# Nanobody swaps against a BrnT family toxin

Target, a BrnT family toxin from bacteria: MEIFEGIDGFQWDVSNIEKNHLKHDVLSSECEEIFFNNPLLVFEDIKHSHHEARYYVLGKTNNNRSLFVVFAVRNKLIRVISARDMSKKERSIYETEAKKNTDV

Starting nanobody, numbered sequentially: QVQLVESGGGLVQAGGSLRLSCAASGSTFSINNMGWYRQAPGKQRDFLAVIRRIGLKSYADSVKGRFTISRDNAKNTAYLQMNSLKVEDTAVYYCAASRRGNGIPDYWGQGTQVTVSS

The predicted pose of the binder on its target:
Amino acid sequence: MEIFEGIDGFQWDVSNIEKNHLKHDVLSSECEEIFFNNPLLVFEDIKHSHHEARYYVLGKTNNNRSLFVVFAVRNKLIRVISARDMSKKERSIYETEAKKNTDV
Amino acid sequence: QVQLVESGGGLVQAGGSLRLSCAASGSTFSINNMGWYRQAPGKQRDFLAVIRRIGLKSYADSVKGRFTISRDNAKNTAYLQMNSLKVEDTAVYYCAASRRGNGIPDYWGQGTQVTVSS
Repeated sequence: MEIFEGIDGFQWDVSNIEKNHLKHDVLSSECEEIFFNNPLLVFEDIKHSHHEARYYVLGKTNNNRSLFVVFAVRNKLIRVISARDMSKKERSIYETEAKKNTDV
Repeated sequence: QVQLVESGGGLVQAGGSLRLSCAASGSTFSINNMGWYRQAPGKQRDFLAVIRRIGLKSYADSVKGRFTISRDNAKNTAYLQMNSLKVEDTAVYYCAASRRGNGIPDYWGQGTQVTVSS
């Protein structure tokens, strides 16, 4: 899963820093952490990718919090669009796929 | 088994710069993340920066814009360029490395002292 080749870091501004914190109690630091923890499941968000590619990810924070994060890549930086806890269905998908990856 | 050796610490005046290096040896093919932490006396060890093998970086808010992490995969070495240093940056700086996607580092260096004088 090397879609992150050539990407240097994260882009935050006032509009996206507080949005996810206020709405879902997810910090920007937690969003960044999941990109450094495995497994990380990445999917292209085809329904929302008409002007720029958008992706969603299922991943874990350093404290094992399960997050769903939507992002786009702009100027070689990840811009988080939204972040929240995984739903029950998403956690099930994550655990099933994580078992396949750890067996390799 | 991985060993991490830091270098580049020392005494610097406030406003100055230092560049830390961390050379990894041993089973380095297993290392995915390399990072930097620091610990001032009586305080918890704080995260500063992390970099993946593919170059993706993340920083603690307290050092964004002043510190830059980089790595040279061929040399198995990570660097921390520290600019605009402040007295509160005084601490022991630790290199850390983790295998596959572990937020908690698997390996730690011995640490290098950085002292920022006013």

All structures and binding effects here are predictions from scoring computer-modelled interfaces, not measurements.

## Trial 1

The swaps are I54P and K57N, in the binder's CDR2. I54 lies against target F4, and K57 makes a salt bridge and a backbone hydrogen bond with target D8. The pair is predicted to be strongly deleterious, so the start remains the running best. No reliable pose emerges. Proline may distort the loop, and asparagine lacks the charge to pair with D8.

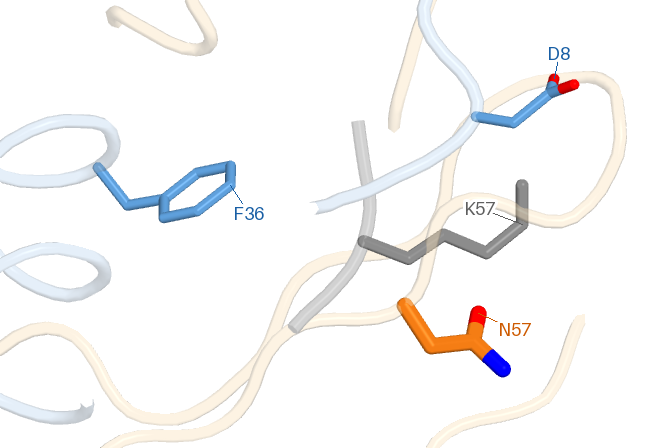
K57N beside target D8 and F36, with the old side chain gray, the new one orange and the target's residues blue. In every panel, a dashed line is a polar contact in that particular model; some don't hold up in repeat predictions, and the text doesn't count them.

## Trial 2

This trial combines V50I, S58R and G101T. In CDR2, V50 and S58 touch the target's helical F36, and S58 also hydrogen-bonds to target E32. G101, in CDR3, bonds backbone to backbone with target N38. The variant is superior by the score, and all three swaps enter the running best.

I50 stays on F36, while R58 spans target F10, E32 and F36 and salt-bridges E32. T101 has no stable contact, and framework K64 loses its own bridge to E32. Arginine plausibly suits this spot by offering both a long stalk for the aromatics and a positive tip, though its contribution is not isolated.

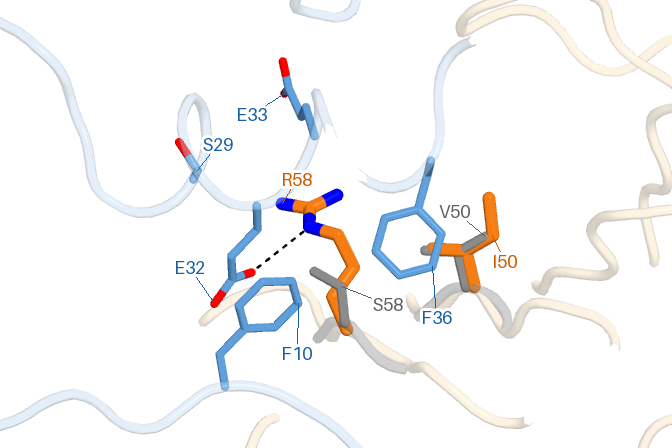
S58R and V50I with target F10, E32 and F36.

## Trial 3

Next come I54S, L56T and R58M. I54 touches target E2, F4 and E5. L56 nestles among target G9, F10, F36 and I78, its backbone bonded to I7, and R58 bridges to target E32. The set is predicted to be highly deleterious and is discarded. The model finds no dependable placement, perhaps because threonine underfills the hydrophobic site and methionine cannot form the salt bridge.

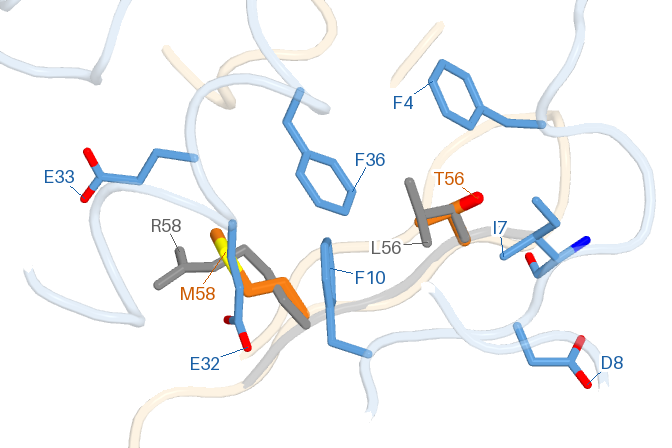
L56T and R58M overlaid on the running best's pose, near target F10, E32 and F36.

## Trial 4

N33E alters a CDR1 residue that hydrogen-bonds to the backbone of target F36, and R58N replaces the partner of target E32. By the score the pair is far inferior, and its pose is uncertain. Glutamate cannot donate a hydrogen bond and brings negative charge toward an acidic helix, while asparagine lacks arginine's reach and charge. Either could be responsible.

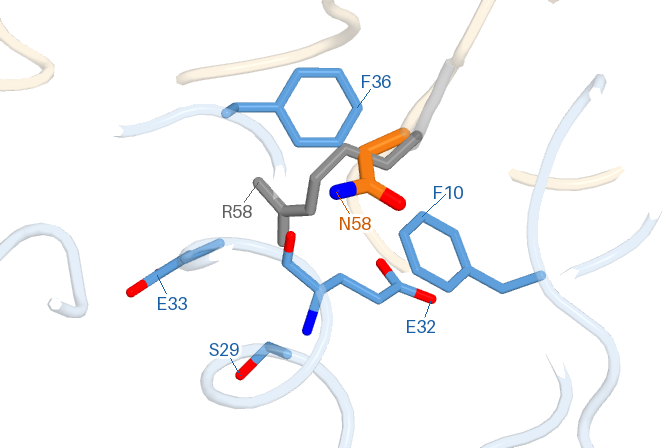
R58N overlaid on the running best's pose, near target F10, E32 and F36.

## Trial 5

I54S is paired with N102G. I54 rests on target E2, F4 and E5, whereas N102, in CDR3, only grazes target N37 and N38. The pair is predicted to be beneficial and joins the running best.

S54 keeps E2 and F4, G102 remains peripheral, and binder R52 now reaches target F4. The smaller serine may make room for that arginine, although the glycine could also contribute. This suggests that I54S was not the main problem in trial 3.

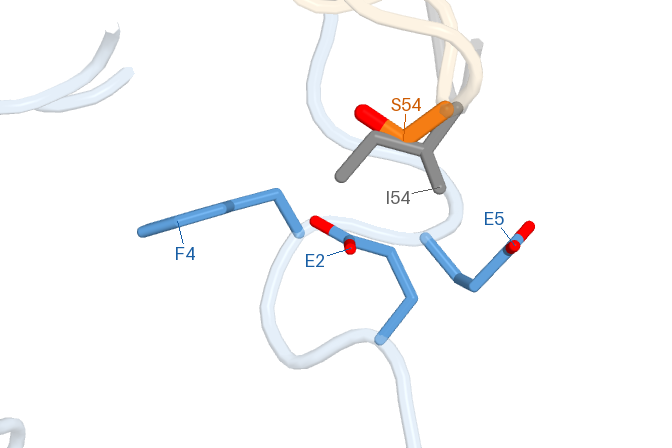
I54S with target E2, F4 and E5.

## Trial 6

The swaps are L56E, R58P and G103L. L56 sits among target F4, G9, F10, F36 and I78, R58 pairs with target E32, and the backbone of G103 bonds to target N37. The variant is far inferior by the score and yields no trustworthy pose. Placing a carboxylate among hydrophobic residues is probably costly, and proline removes the salt bridge while constraining the backbone.

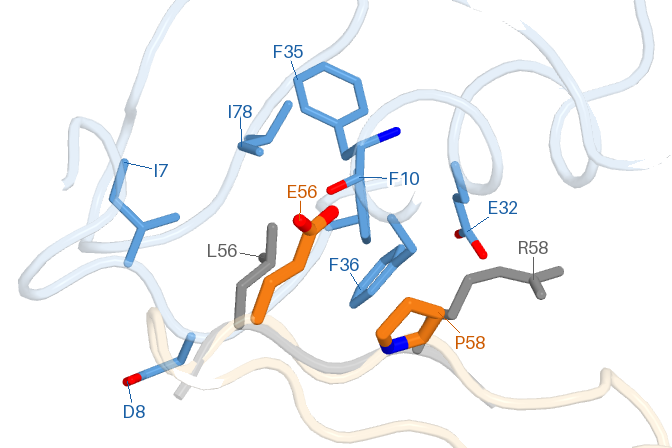
L56E and R58P overlaid on the running best's pose, near target F10, E32, F36 and I78.

## Trial 7

Y59D, R100Y and G102W go in together. Y59, in CDR2, brushes target E32. In CDR3, R100 has a backbone hydrogen bond with target N38, and G102 skims target F36 through N38. The combination is predicted to be severely deleterious and is set aside. With no settled pose the cause is open: aspartate may repel E32, or the new rings may crowd CDR3.

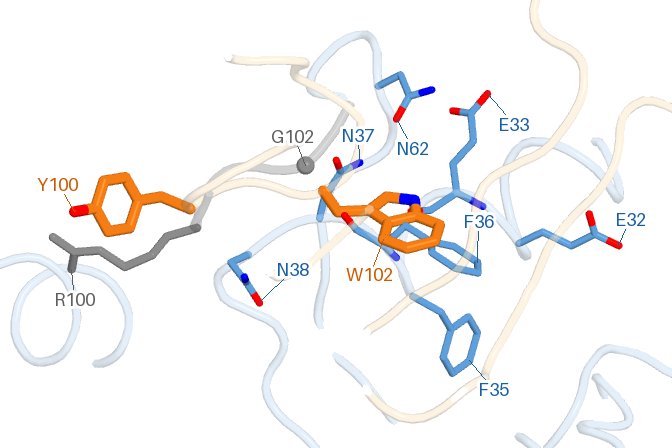
G102W and R100Y overlaid on the running best's pose, near target F36, N37 and N38.

## Trial 8

This trial makes N33I, L56G and K57T. N33 bonds to the backbone of target F36, L56 fills the neighbouring hydrophobic site, and K57 pairs its backbone with target D8. The score places the variant far below the running best, and the complex cannot be modelled reliably. Glycine would leave the hydrophobic site empty, and isoleucine cannot reproduce asparagine's side-chain hydrogen bond.

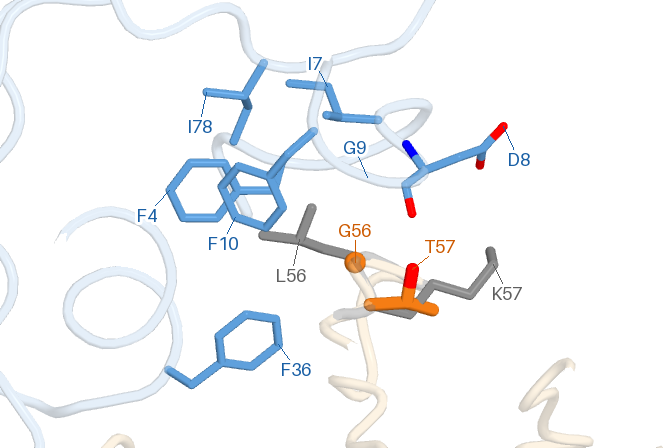
L56G and K57T overlaid on the running best's pose, near target D8, F10, F36 and I78.

## Trial 9

The swaps are I51L, G55P and R100K. In CDR2, I51 only just meets target F36, and G55 skims target I7 and D8. R100 has its backbone bond to target N38. The set is predicted to be strongly deleterious and is dropped.

L51 and K100 keep the old contacts, and P55 leans on target G6. These small differences do not explain the loss, though the CDR2 turn may need a backbone shape that glycine allows and proline forbids.

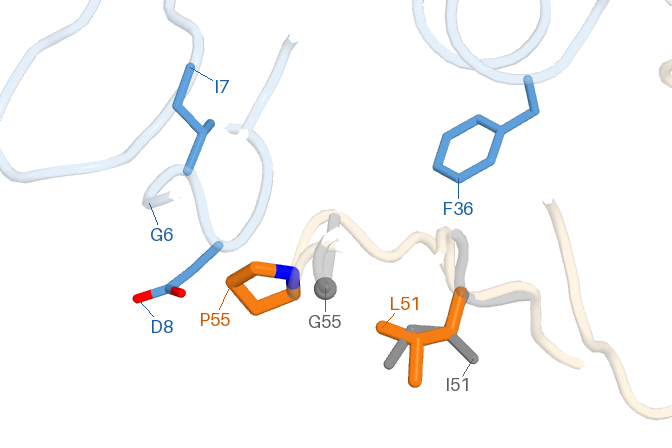
G55P and I51L with target G6, I7, D8 and F36.

## Trial 10

S54Y, L56E and G103S are tried together. S54 touches target E2 and F4, L56 occupies the hydrophobic site, and G103 bonds through its backbone to target N37. The result is far inferior by the score, without a credible pose. L56E is shared with trial 6, which strengthens the suspicion that this site rejects charge, but tyrosine could also crowd F4.

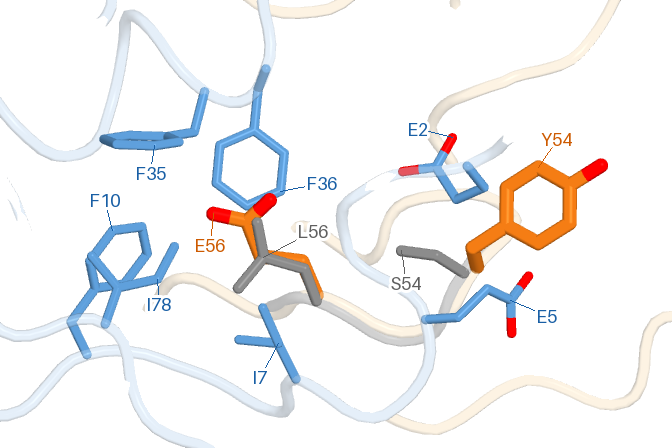
L56E and S54Y overlaid on the running best's pose, near target E2, F10, F36 and I78.

## Trial 11

K57R and G103A change two residues that bind through their backbones, K57 to target D8 and G103 to target N37. The pair is predicted to be deleterious, so the running best stands.

Both bonds survive. R57 adds packing, a salt bridge and another hydrogen bond with D8, and A103 adds packing and a backbone bond with target F36. The added contacts do not account for the decline, which might reflect strain from replacing a glycine.

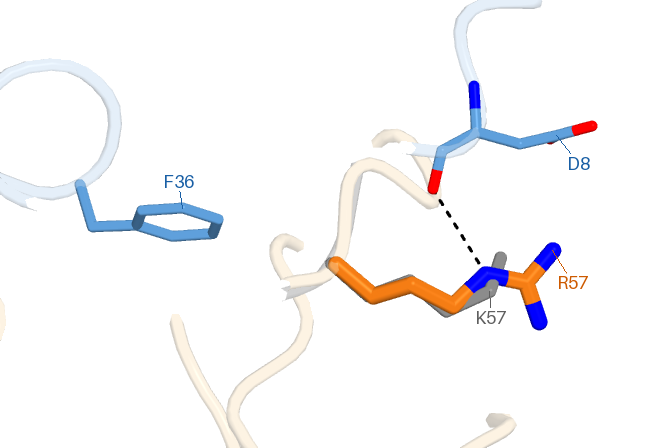
K57R with target D8 and F36.

## Trial 12

N33H and R100M alter the residues that hydrogen-bond to target F36 and N38, respectively. By the score the variant is much inferior, and its placement is unresolved. Histidine may not fit the geometry of asparagine's bond, and methionine removes a positive charge from a binder facing an acidic surface.

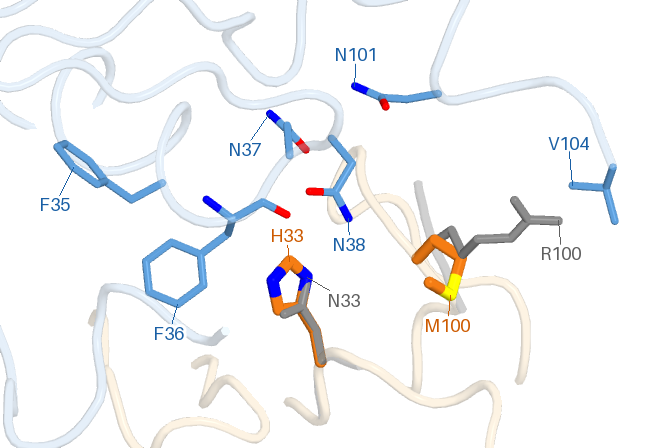
R100M and N33H overlaid on the running best's pose, near target F36, N37 and N38.

## Trial 13

The swaps are R52T, K57F and R100Q. R52, in CDR2, salt-bridges target E2, lies against F4 and F36, and bonds to the backbone of F35. K57 and R100 make backbone bonds with target D8 and N38. The trio is predicted to be highly deleterious, and no firm pose is found. Three positive charges vanish at once, and threonine is probably too short to replace R52's network.

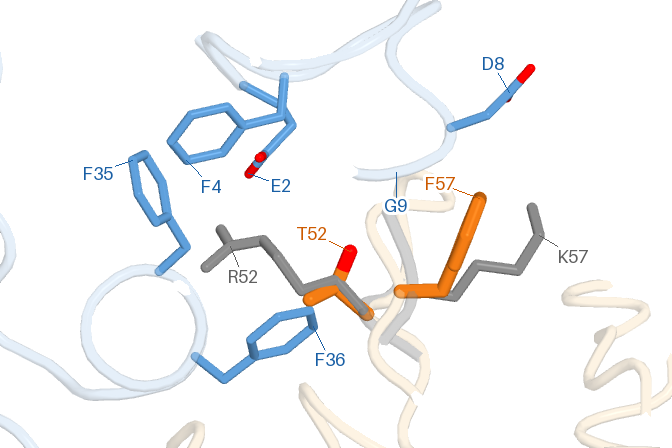
K57F and R52T overlaid on the running best's pose, near target E2, F4, D8 and F36.

## Trial 14

This trial combines N33H, L56F and R100I. N33 bonds to target F36, L56 sits between target F10, F36 and I78, and R100 bonds to target N38. The variant is far inferior by the score and has no reliable pose. Phenylalanine may be too bulky for the leucine site, but trial 12 fared similarly with changes at 33 and 100 alone.

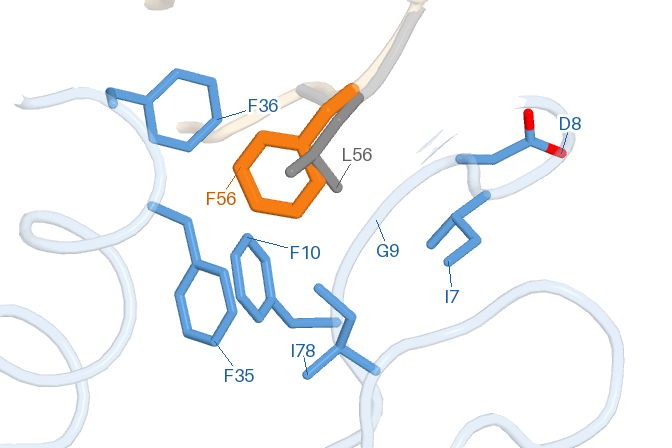
L56F overlaid on the running best's pose, near target F10, F35, F36 and I78.

## Trial 15

R52Q changes the residue linking target E2, F4, F35 and F36, and G103Y changes the one bonded to target N37. The pair is predicted to be deleterious and is not kept.

Q52 retains F35 and F36 but loses E2 and F4. Y103 lies against target N37 and N62 without the backbone bond. Glutamine appears to preserve arginine's hydrogen-bonding role while missing its charge and reach.

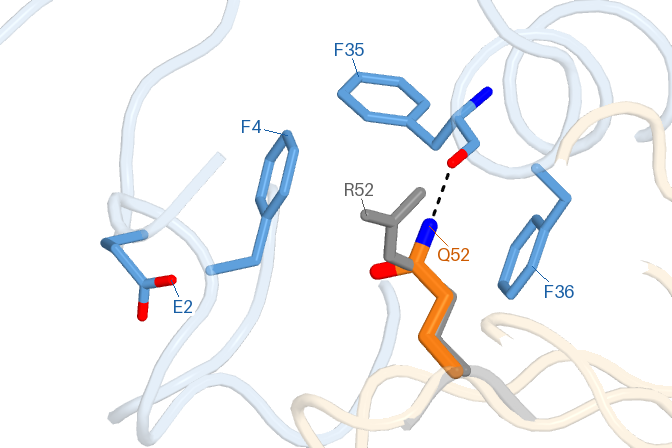
R52Q with target E2, F4, F35 and F36.

## Trial 16

N32Y replaces a CDR1 residue that grazes target N38, and S54D replaces the serine against target E2 and F4. The score ranks the pair as far inferior, with no dependable pose. Repulsion between aspartate and target E2 and E5 is a plausible cause, although the bulky tyrosine cannot be excluded.

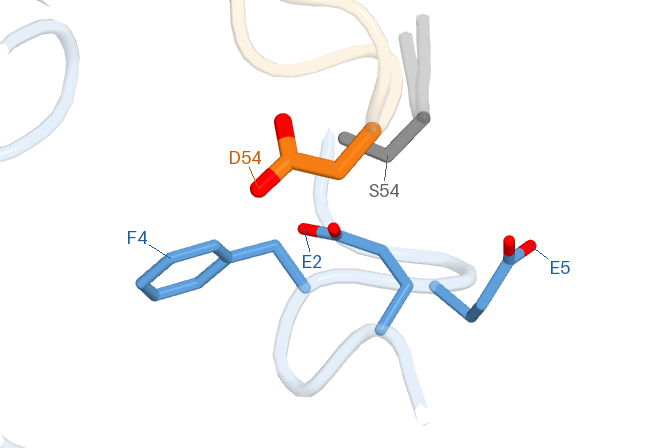
S54D overlaid on the running best's pose, near target E2, F4 and E5.

## Trial 17

The swaps are F29S, K57R and P105A. Neither F29 in CDR1 nor P105 in CDR3 touches the target consistently, while K57 has its backbone bond to target D8. The set is predicted to be beneficial, and all three are carried into the running best.

R57 keeps that bond and adds another to the backbone of D8. S29 and A105 still make no lasting contact. Binder L56 gains target F35, and G103 loses its bond to target N37. Since K57R also appears in the inferior trial 11, its partners seem to matter, perhaps by altering loop shape.

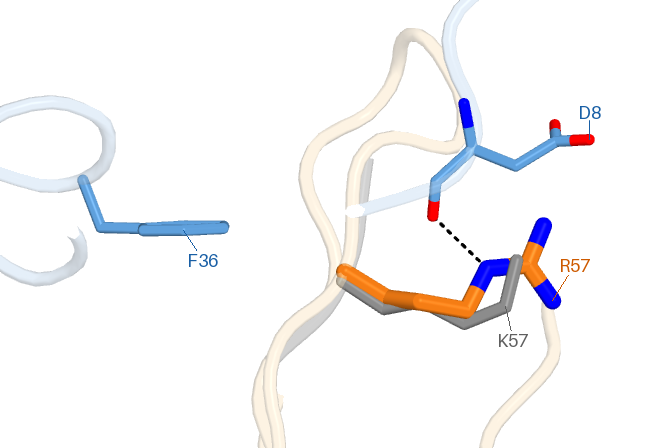
K57R beside target D8 and F36.

## Trial 18

S54I, R58S and T101G restore three starting residues. S54 touches target E2 and F4, R58 spans target F10, E32 and F36, and T101 brushes target N38. The reversal is predicted to be strongly deleterious and is discarded.

I54 touches target F4 and E5, and G101 only grazes N38. S58 hydrogen-bonds to E32 but misses F10, and binder K64 resumes its bridge to E32. Binder L56 loses target F4 and F35, and R100 loses its bond to N38. Thinner packing around the aromatics probably contributes to the drop.

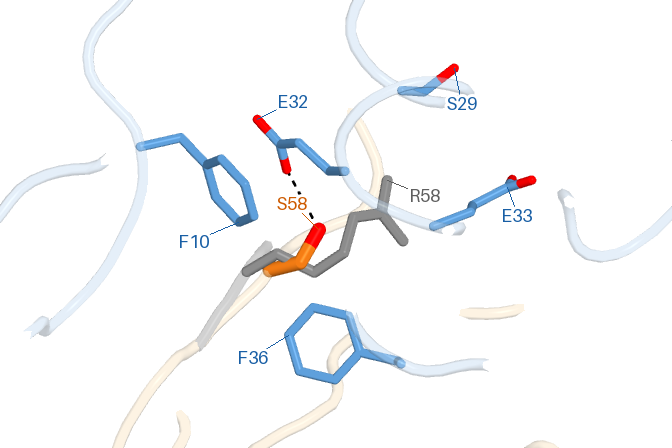
R58S with target F10, E32 and F36.

## Trial 19

R52Y and R58Y replace the arginines that salt-bridge target E2 and E32 and both lie against F36. The variant is far inferior by the score, leaving the running best unchanged.

The binder adopts a different pose. Y52 meets target D8 and G9, while Y58 touches G9, F10 and E32 and bonds to the backbone of F10. Both salt bridges and both F36 contacts are gone, suggesting that aromatic bulk cannot substitute for a flexible, charged side chain here.

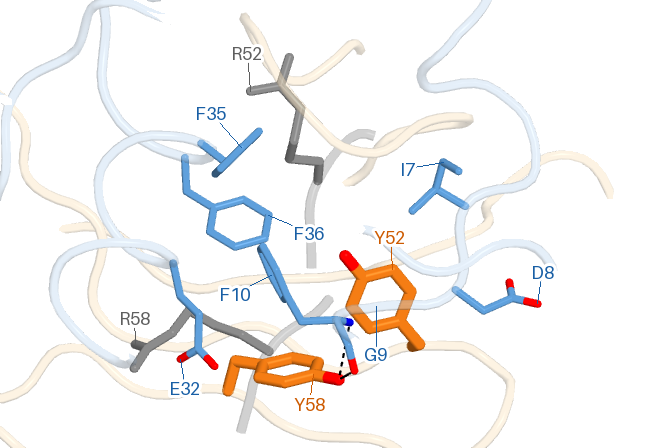
R58Y and R52Y with target D8, G9, F10, E32 and F36.

## The best design

The overall best comes from trial 17 and carries F29S, V50I, I54S, K57R, S58R, G101T, N102G and P105A. It is far superior to the start by the score, and its interface is predicted with confidence.

Final sequence: QVQLVESGGGLVQAGGSLRLSCAASGSTSSINNMGWYRQAPGKQRDFLAIIRRSGLRRYADSVKGRFTISRDNAKNTAYLQMNSLKVEDTAVYYCAASRRTGGIADYWGQGTQVTVSS

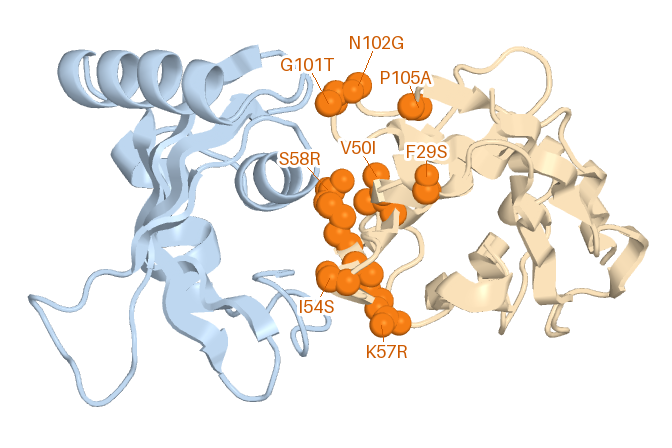
The whole final complex, with the target pale blue, the binder pale orange and the side chains that differ from the start as orange spheres.

## What this target wants

The predictions favor a binder that covers a hydrophobic patch centred on target F36 and meets its acidic rim with positive charge. Every trial changes several residues, so preferences at single positions are inferences.

CDR2 carries most of the interface. The models favor leucine at binder position 56, against target F4, G9, F10, F35, F36 and I78, with I50 and CDR3's I104 adding cover on F36. Arginines at 52 and 58 lie along the aromatics and pair with target E2 and E32. A small, neutral serine suits 54, and a basic residue at 57 accompanies the backbone pairing with target D8. Outside CDR2, the favored design keeps N33 bonded to the backbone of target F36 and R100 bonded to target N38.

The predictions disfavor acidic residues at binder 33, 54 and 56, prolines in CDR2, and replacement of N33, R52, L56, R58, R100 or G103. Extra contacts alone do not guarantee better predicted binding.